# Mutations in a minibinder against a bacterial 2-oxoacid dehydrogenase acyltransferase catalytic domain-containing protein

Target sequence: MAIGDRSDGVRLRKLPGFRKMFPYLMRTRTESVIYHSQRLRIGKTLAWLDTANAAWEKKISLFHVVLAAGVRTLALRPEANRFVVGRRIYQRRTIDLSFIVKRELNEQAAETTVKVTFDPRSTIADVVERVSSVVQGTKRSTSSRDEGASNIVTRLPRCLIRLATGAVRTLDYFGLLPASFTKGDALYTSAFLANLGSIGADAVFHHLFEWGNAPFFVTVGRRKKEPVINERGELKVEDVMNLKFSLDERISDGVYFRATIDLLSDLIENPEKLEVPPESLPDPFALS

Starting binder sequence: DDDEMDEFFDTMRPLLRKFLKIVEEFFKYGLNDPKLRKKYKKQFKKLKKEEIREHKRLIKLYKANADEVSFPFNEVGTMIKFFIALN

The predicted pose of the binder on its target:
């Protein structure tokens, strides 16, 4: 581990001065959040899913497309995979996505958060397989790390709980949390995603967490039919899906975020692009 | 060009590494041996003296940011005091 580096990220020292000032001006992720709503036209995506699922052994969901597009976007646009701790901006070492799964399909079923690390060159098939492997492992476990830690913490006196959380926050601030902790905690992640479409809800804006270092929270709405004016100016009823982003503005500028969201949108709307790995990837650590 | 808080980081990281090393050794060797617990209590007391000294120095260095400097020192101090009392 290099001096000044974290187990989960590399300090970016070669950033423009104005970028380096943002963590001084906005001390918390909660203060730094900006919100963006994106409506996706998913007609082609749904057609692609029908074709792929007729041929594919494992079922591919719309959420898998969102995840795969997220992986590809973060791989191609590494400024989106930065995070802030204290007064420093870091490049995350891995592409991690955290999301909630239900262990059973009913209201009483326990929900668990999974965090999955993806190869930057992943295709959608790779993402489906990786997610399936992690979800199957979670279903076989009698407890997850988060569940085990929660059980221990809830049994402690409140003064020890305060000491333990203070210790974690202090070690995190100075980049001294061990890799086992950051890998195991779902809020130390590139993005947290909530699939609200799976429960029939549309997307909502969600806050960012001060715990952990996640710079994005993305809610994925239900698919629905809406009137859309197309490029010819014609009113048509189309299948759409809303995404709502909450993001830490300290990690990059608005032009970069716009281009990043445009790329994500294009990949979700045109998922055949995710069937092959990227031709090349930028060096995420060039500014370290 | 350098982060203005680099001296704060460069001071606190080694102090925290010393703390973590003592804690690791205490849990590995010292839990059930009263003589080793006394040894680790002395090490935590020595570290507490270092924490106080560096806290005073850094408050003078970072006058305008004294609250930001004091928060981590107060947390580290509390952690060290906990282990002194435990032993």
């Amino acid at each position: 581990m290099a001096i000044g580096d974290r187990s989960d990220g590399v300090r970016l020292r070669k950033l423009p001065g104005f970028r380096k000032m943002f963590p001084y001006l906005m001390r918390t992720r909660t203060e730094s959040v900006i919100y963006h709503s994106q409506r996706l036209r998913i007609g082609k995506t749904l057609a692609w899913l029908d074709t792929a699922n007729a041929a594919w052994e494992k079922k591919i969901s719309l959420f898998h497309v969102v995840l795969a597009a997220g992986v590809r976007t973060l791989a191609l646009r590494p400024e989106a995979n930065r995070f802030v701790v204290g007064r420093r901006i870091y490049q995350r070492r891995t592409i991690d996505l955290s999301f909630i799964v239900k262990r059973e399909l009913n209201e009483q079923a326990a929900e668990t958060t999974v965090k999955v690390t993806f190869d930057p060159r992943s295709t959608i098939a790779d993402v489906v397989e990786r997610v399936s492997s992690v979800v199957q492992g979670t279903k076989r476990s009698t407890s997850s790390r988060d569940e085990g830690a929660s059980n221990i913490v809830t049994r402690l006196p409140r003064c020890l709980i305060r000491l333990a959380t203070g210790a974690v926050r202090t070690l995190d601030y100075f980049g001294l949390l061990p890799a086992s902790f950051t890998k195991g905690d779902a809020l130390y992640t590139s993005a947290f995603l909530a699939n609200l479409g799976s429960i029939g809800a549309d997307a909502v804006f969600h806050h960012l967490f001060e715990w952990g270092n996640a710079p994005f929270f993305v809610t994925v709405g239900r698919r629905k039919k809406e009137p859309v004016i197309n490029e010819r100016g014609e009113l048509k009823v189309e299948d759409v899906m809303n995404l709502k982003f909450s993001l830490d503005e300290r990690i990059s500028d608005g032009v970069y975020f716009r281009a990043t969201i445009d790329l994500l949108s294009d990949l979700i709307e045109n998922p055949e692009k995710l069937e092959v790995p990227p031709e090349s990837l930028p060096d995420p650590f060039a500014l370290s | 060009d350098d982060d203005e808080m680099d001296e704060f980081f460069d001071t606190m990281r080694p102090l925290l590494r010393k703390f973590l090393k003592i804690v690791e050794e205490f849990f590995k060797y010292g839990l059930n041996d009263p003589k080793l617990r006394k040894k680790y209590k002395k090490q935590f007391k020595k570290l507490k003296k270092e924490e106080i000294r560096e806290h005073k120095r850094l408050i003078k260095l970072y006058k305008a940011n004294a609250d930001e400097v004091s928060f981590p020192f107060n947390e580290v101090g509390t952690m060290i005091k906990f282990f002194i009392a435990l032993n």

All structures and binding outcomes described here are computational predictions, and none comes from an experiment.

## Glutamine in place of Met12

The starting design serves as the reference, the best design so far, on which each mutant is built and against which it is judged. The first mutant has glutamine in place of Met12, a residue of the binder's first helix that rests against the target's Phe174.

The expectation is that this mutation weakens binding greatly, and it is discarded. The mutant cannot be placed reliably on the target, so its contacts are unknown. Glutamine is close to methionine in size, which suggests that the difficulty lies in bringing a polar amide against the aromatic ring.

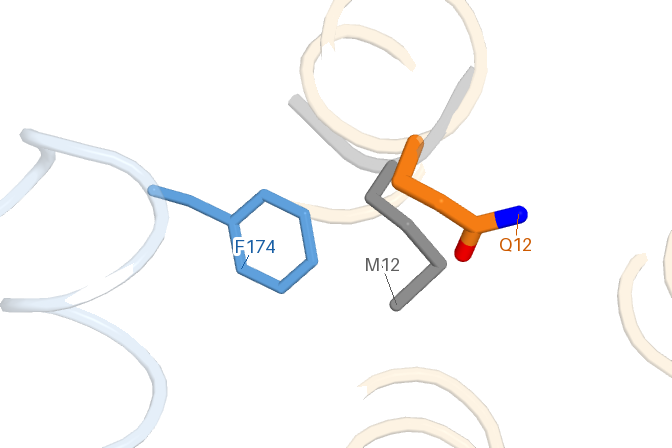
Glutamine (orange) in place of the binder's Met12 (gray), with the target's Phe174 (blue). Each close-up shows one of several predicted models, with close polar atoms joined by dashes; the text goes by what most predictions agree on, which may be fewer bonds.

## Aspartate in place of Glu75

In the binder's third helix, Glu75 only grazes the target's Gly166 and Thr170. Aspartate in its place keeps the charge on a shorter side chain.

This mutation tends to worsen predicted binding and is not kept. Asp75 has no lasting contact with the target, and the binder shifts. Its Phe9 and Leu16 leave the target's Tyr173 and Thr170, respectively, while its Val69 meets Tyr173. The rearrangement may matter more than the loss of so faint a contact.

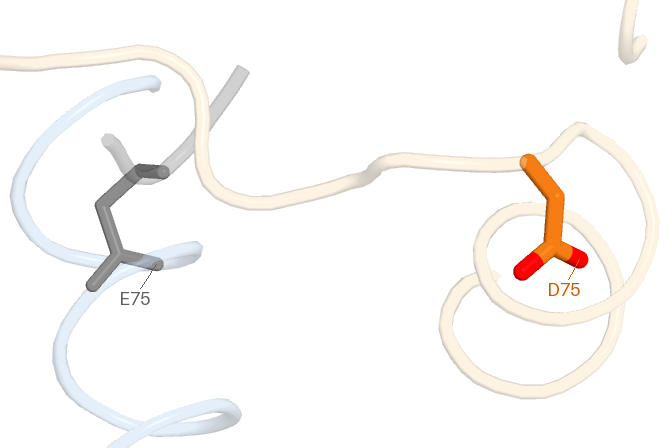
Aspartate in place of the binder's Glu75, with the old binder superimposed and no target residue near enough to draw.

## Arginine in place of Phe82

Further along the third helix, this mutant has arginine in place of Phe82, whose ring lies against Leu160 and Leu163 on a target helix.

Predicted binding falls sharply, and the reference stands. No dependable bound arrangement emerges. The leucines offer nothing to compensate a positive charge, so arginine probably disrupts a hydrophobic contact on which the interface relies.

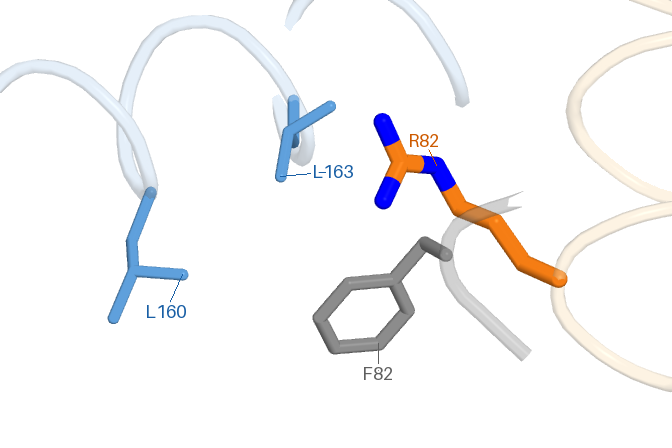
Arginine in place of the binder's Phe82, with the target's Leu160 and Leu163.

## Tryptophan in place of Asp3

Asp3, in the binder's N-terminal loop, forms a salt bridge with the target's Arg11 and a hydrogen bond with its Tyr24. Here tryptophan takes its place.

The model suggests that this strengthens binding, and the mutant becomes the reference. Trp3 lies across the target's Lys20, Met21 and Tyr24, with a backbone hydrogen bond to Tyr24, and the binder's Glu4 gains a salt bridge to Lys20. Burying a broad ring against this helix seems to outweigh the loss of the aspartate's salt bridge and of some packing elsewhere, including that of the binder's Leu16 on the target's Thr170.

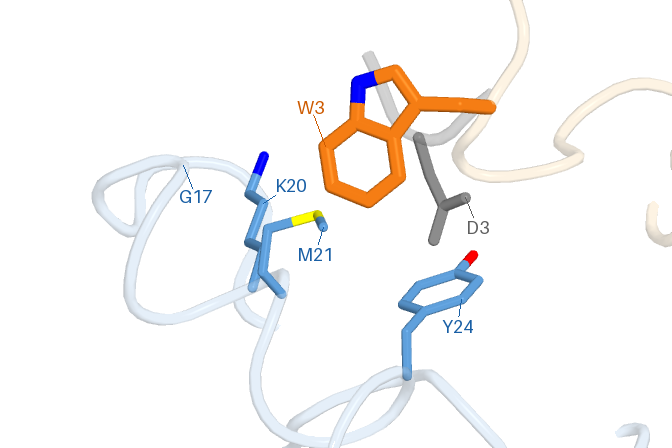
Tryptophan in place of the binder's Asp3, with the old binder superimposed and the target's Gly17, Lys20, Met21 and Tyr24.

## Glutamate in place of Asp6

At the start of the binder's first helix, Asp6 forms salt bridges with the target's Arg11 and Arg88. Glutamate in its place extends the side chain by a methylene group.

This mutation is predicted to worsen binding and is set aside. Glu6 keeps the salt bridges, while the binder's Phe9 loses the target's Tyr173 and its Glu4 gains backbone hydrogen bonds to Tyr24 and Arg88. These mixed changes do not clearly explain the decline.

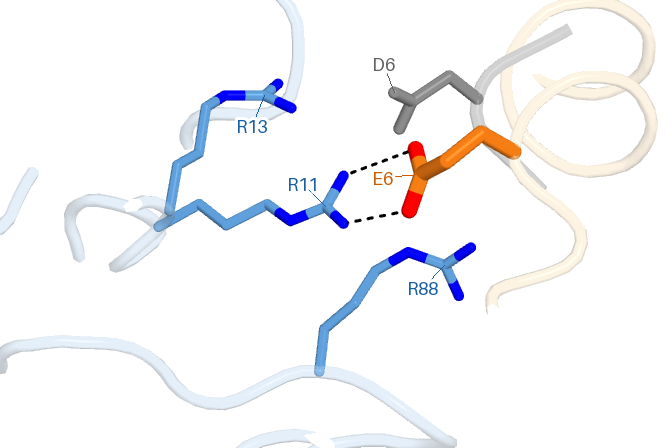
Glutamate in place of the binder's Asp6, with the target's Arg11, Arg13 and Arg88.

## Tryptophan in place of Pro72

The next mutant has tryptophan in place of Pro72, which sits in the binder's third helix and touches only the target's Phe174.

Computed binding rises greatly, and this mutant, carrying Trp3 and Trp72, is the new reference. Trp72 spreads over the target's Arg169, Thr170, Tyr173 and Phe174, and the binder's Leu16 and Met79 now also meet Thr170. The indole probably covers a surface that proline is too small to reach. Removing a proline may also steady the helix.

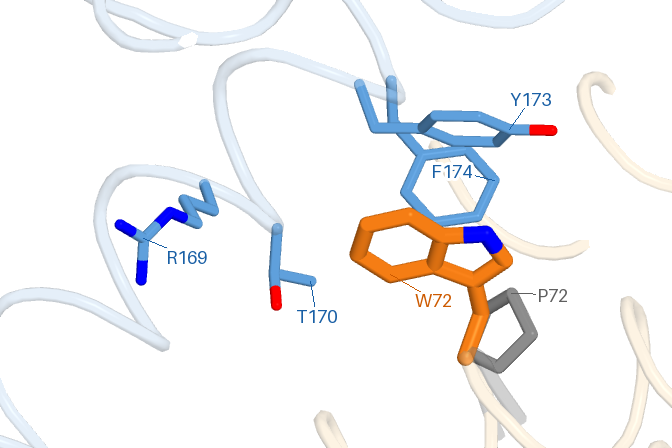
Tryptophan in place of the binder's Pro72, with the target's Arg169, Thr170, Tyr173 and Phe174.

## Valine in place of Trp72

Valine in place of Trp72 puts a small, branched side chain where the indole covers the target's Arg169, Thr170, Tyr173 and Phe174.

The prediction is that binding weakens, so tryptophan stays. Like proline, Val72 reaches only Phe174. The binder's Leu16 also loses Thr170, and its Arg13 loses Gly175 and Leu176. Merely replacing proline with a hydrophobic residue thus appears insufficient, which points to the breadth of the ring as a source of tryptophan's advantage.

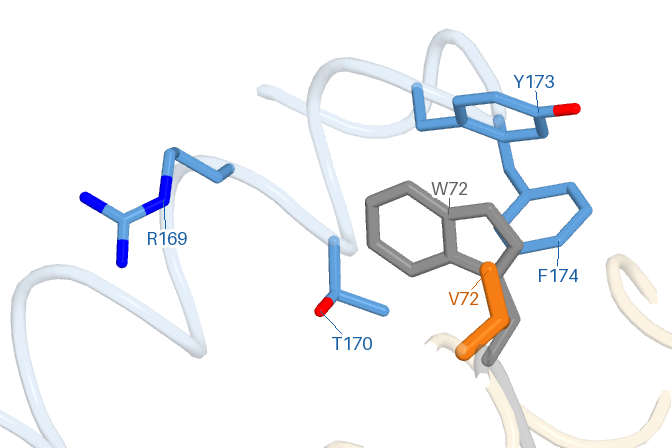
Valine in place of the binder's Trp72, with the target's Arg169, Thr170, Tyr173 and Phe174.

## Tyrosine in place of Trp3

In the N-terminal loop, tyrosine is tried in place of Trp3, which rests on the target's Lys20, Met21 and Tyr24.

This mutation tends to leave predicted binding alone, and the reference is retained. Tyr3 keeps Met21 and Tyr24 but not Lys20, and its backbone hydrogen bond goes to the target's Arg87. The binder's Glu4 loses its salt bridge to Lys20, while its Met5 and Asn65 reach Arg87. Either ring seems able to serve, with the flexible loop adjusting around it.

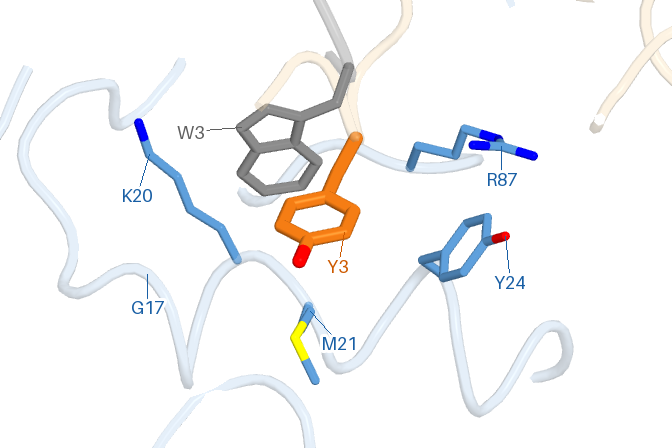
Tyrosine in place of the binder's Trp3, with the target's Gly17, Lys20, Met21, Tyr24 and Arg87.

## Leucine in place of Glu51

This mutant has leucine in place of Glu51, a residue of the binder's second helix with no persistent target contact.

Modelled binding stays about level, and the mutation is not adopted. Leu51 likewise stays clear of the target, which probably explains why removing the charge matters so little.

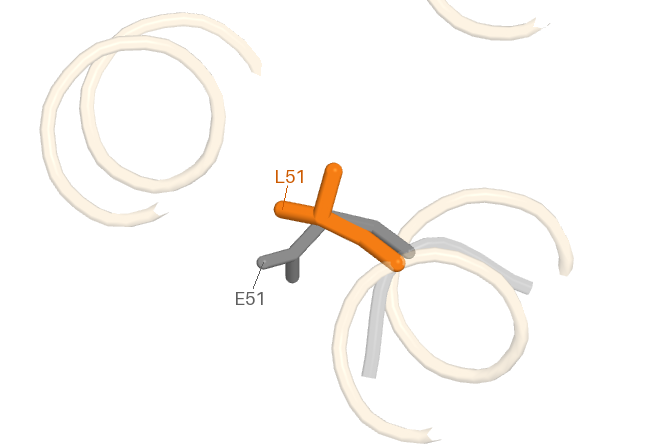
Leucine in place of the binder's Glu51, with no target residue near enough to draw.

## Glutamate in place of Asp6, alongside Trp72

Glutamate in place of Asp6 is now tested on the reference that includes Trp72. The aspartate still pairs with the target's Arg11 and Arg88.

This time binding is expected to be essentially unchanged, and Asp6 remains. Glu6 preserves the salt bridges, and the binder's Phe9 keeps its hold on the target's Tyr173. The earlier penalty may therefore depend on the rest of the interface, although the longer side chain brings no gain in either setting.

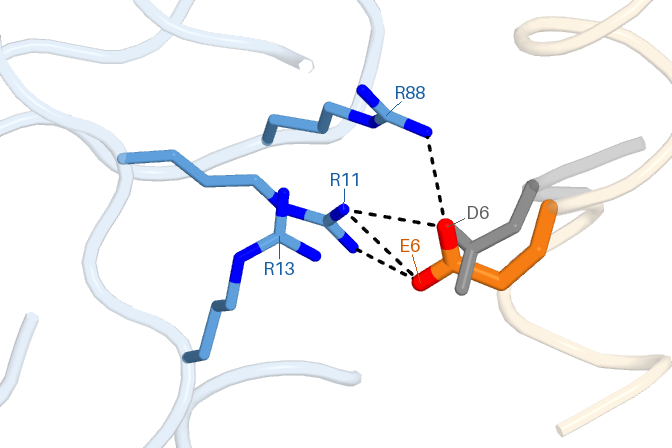
Glutamate in place of the binder's Asp6 in the Trp72 background, with the target's Arg11, Arg13 and Arg88.

## Tyrosine in place of Phe71

Phe71 neighbours Trp72 in the binder's third helix but has no regular contact with the target. Tyrosine in its place adds a hydroxyl group.

The change has little effect on predicted binding, and the reference holds. Tyr71 also finds no partner on the target, presumably because this position faces away from the patch that its neighbour covers.

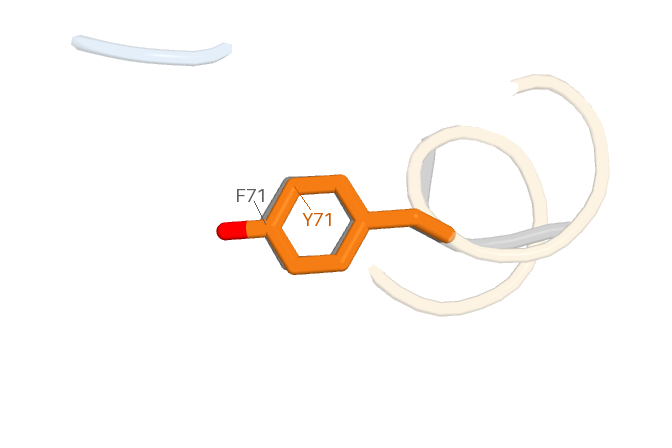
Tyrosine in place of the binder's Phe71, with no target residue near enough to draw.

## Arginine in place of Trp3

Arginine in place of Trp3 substitutes a flexible, charged side chain for the ring that lies on the target's Lys20, Met21 and Tyr24.

Computed binding goes down, and Trp3 is kept. Arg3 settles on no part of the target, and the binder's Glu4 loses its salt bridges to Arg11 and Lys20. Those basic target residues may repel arginine. Since aspartate also fares worse than tryptophan while tyrosine matches it, the site appears to prefer an aromatic ring to either charge.

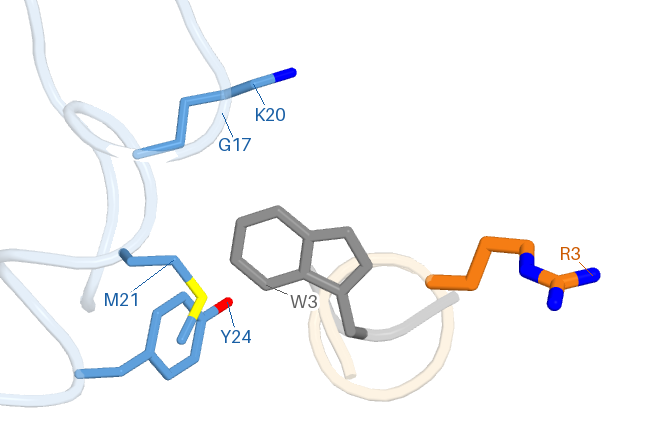
Arginine in place of the binder's Trp3, with the target's Gly17, Lys20, Met21 and Tyr24.

## Lysine in place of Leu16

Leu16, in the binder's first helix, nestles against the target's Thr170, Phe174 and Leu176. This mutant has lysine in its place.

The model indicates much weaker binding, and the mutation is dropped. It yields no trustworthy complex from which to read contacts. The likely cause is the cost of burying a charged amine in largely nonpolar surroundings.

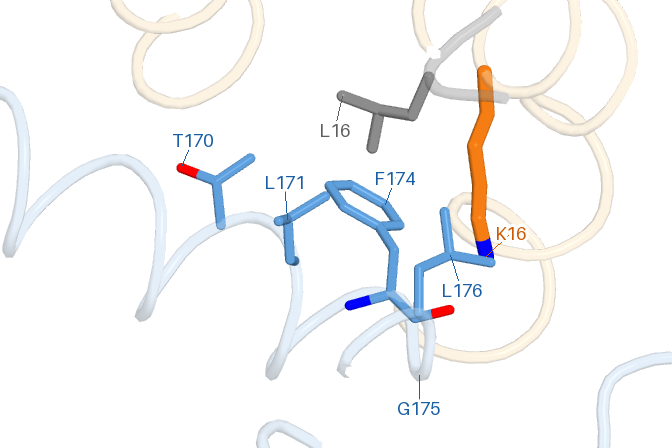
Lysine in place of the binder's Leu16, with the target's Thr170, Leu171, Phe174, Gly175 and Leu176.

## Isoleucine in place of Leu16

Isoleucine in place of Leu16 alters the branching of the side chain that meets the target's Thr170, Phe174 and Leu176.

This mutation tends to leave modelled binding as it is, so leucine stays. Ile16 loses Thr170 but retains Phe174 and Leu176. Taken with the lysine mutant, this suggests that hydrophobicity matters more here than exact shape.

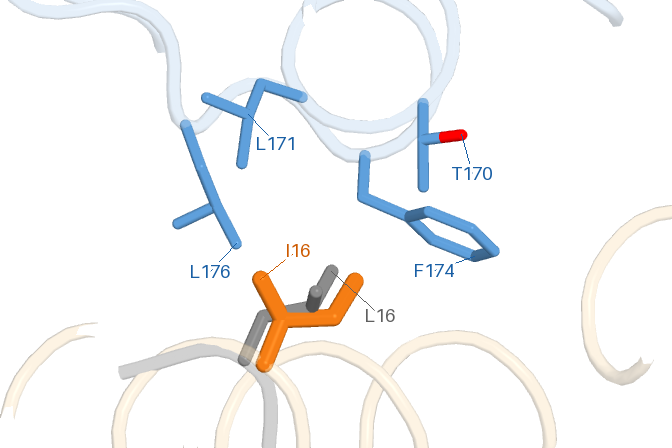
Isoleucine in place of the binder's Leu16, with the target's Thr170, Leu171, Phe174 and Leu176.

## Tyrosine in place of Trp72

Tyrosine in place of Trp72 sets a smaller ring where the indole touches the target's Arg169, Thr170, Tyr173 and Phe174.

Predicted binding holds roughly steady, and the reference is unchanged. Tyr72 gives up Arg169 but still covers Thr170, Tyr173 and Phe174. Unlike proline and valine, both aromatic residues reach Thr170 and Tyr173, which plausibly accounts for their advantage.

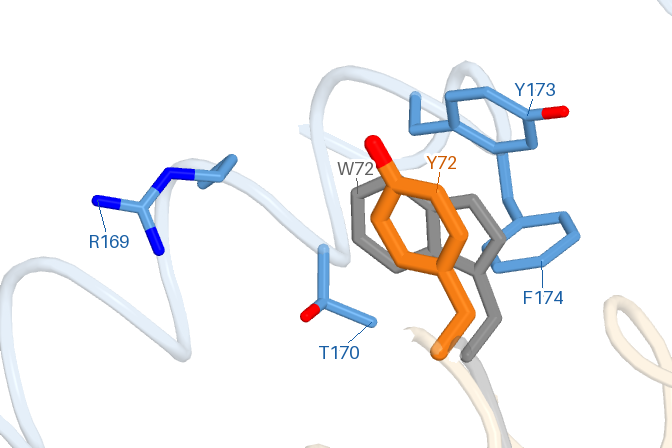
Tyrosine in place of the binder's Trp72, with the target's Arg169, Thr170, Tyr173 and Phe174.

## The resulting design and what the target favors

The best design has tryptophan in place of both Asp3 and Pro72. It is predicted to bind far better than the starting design, with a confidently modelled interface.

Final binder sequence: DDWEMDEFFDTMRPLLRKFLKIVEEFFKYGLNDPKLRKKYKKQFKKLKKEEIREHKRLIKLYKANADEVSFWFNEVGTMIKFFIALN

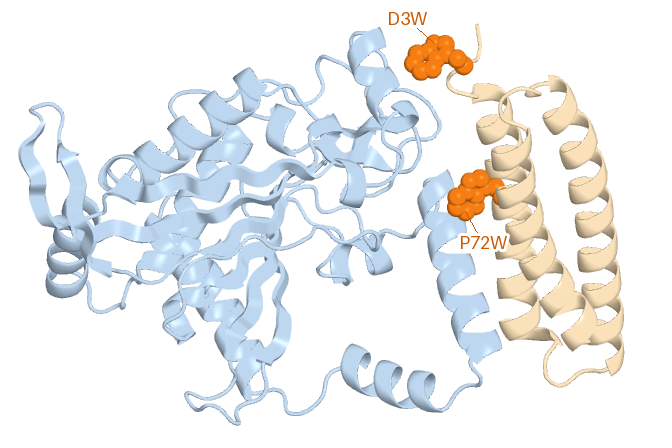
The final complex, with the target in pale blue, the binder in pale orange, and the binder's Trp3 and Trp72 as orange spheres.

The predictions favor broad hydrophobic coverage of the target's helix and adjoining loop from Leu160 to Leu176. The binder's Phe8, Phe9, Met12, Leu16 and Trp72 converge on the target's Phe174, while its Leu20 meets Leu171, its Met79 meets Ala167 and Thr170, and its Phe82 meets Leu160 and Leu163. Binder positions 12, 16 and 82 appear to need nonpolar side chains, with isoleucine acceptable at 16. Tryptophan or tyrosine is favored both at position 72, over the target's Tyr173 and Phe174, and at position 3, against its Met21 and Tyr24.

Acidic binder residues complement the target's basic ones: Glu4 pairs with Arg11 and Lys20, Asp6 with Arg11 and Arg88, and Glu68 with Arg87. Of these, only Asp6 is tested, and lengthening it offers no predicted benefit, nor do the mutations at positions 51 and 71, away from the target. Above all, the predictions argue against polar or charged side chains at binder positions 12, 16 and 82, and less strongly against a charge at 3, a small residue at 72 or a shortened Glu75.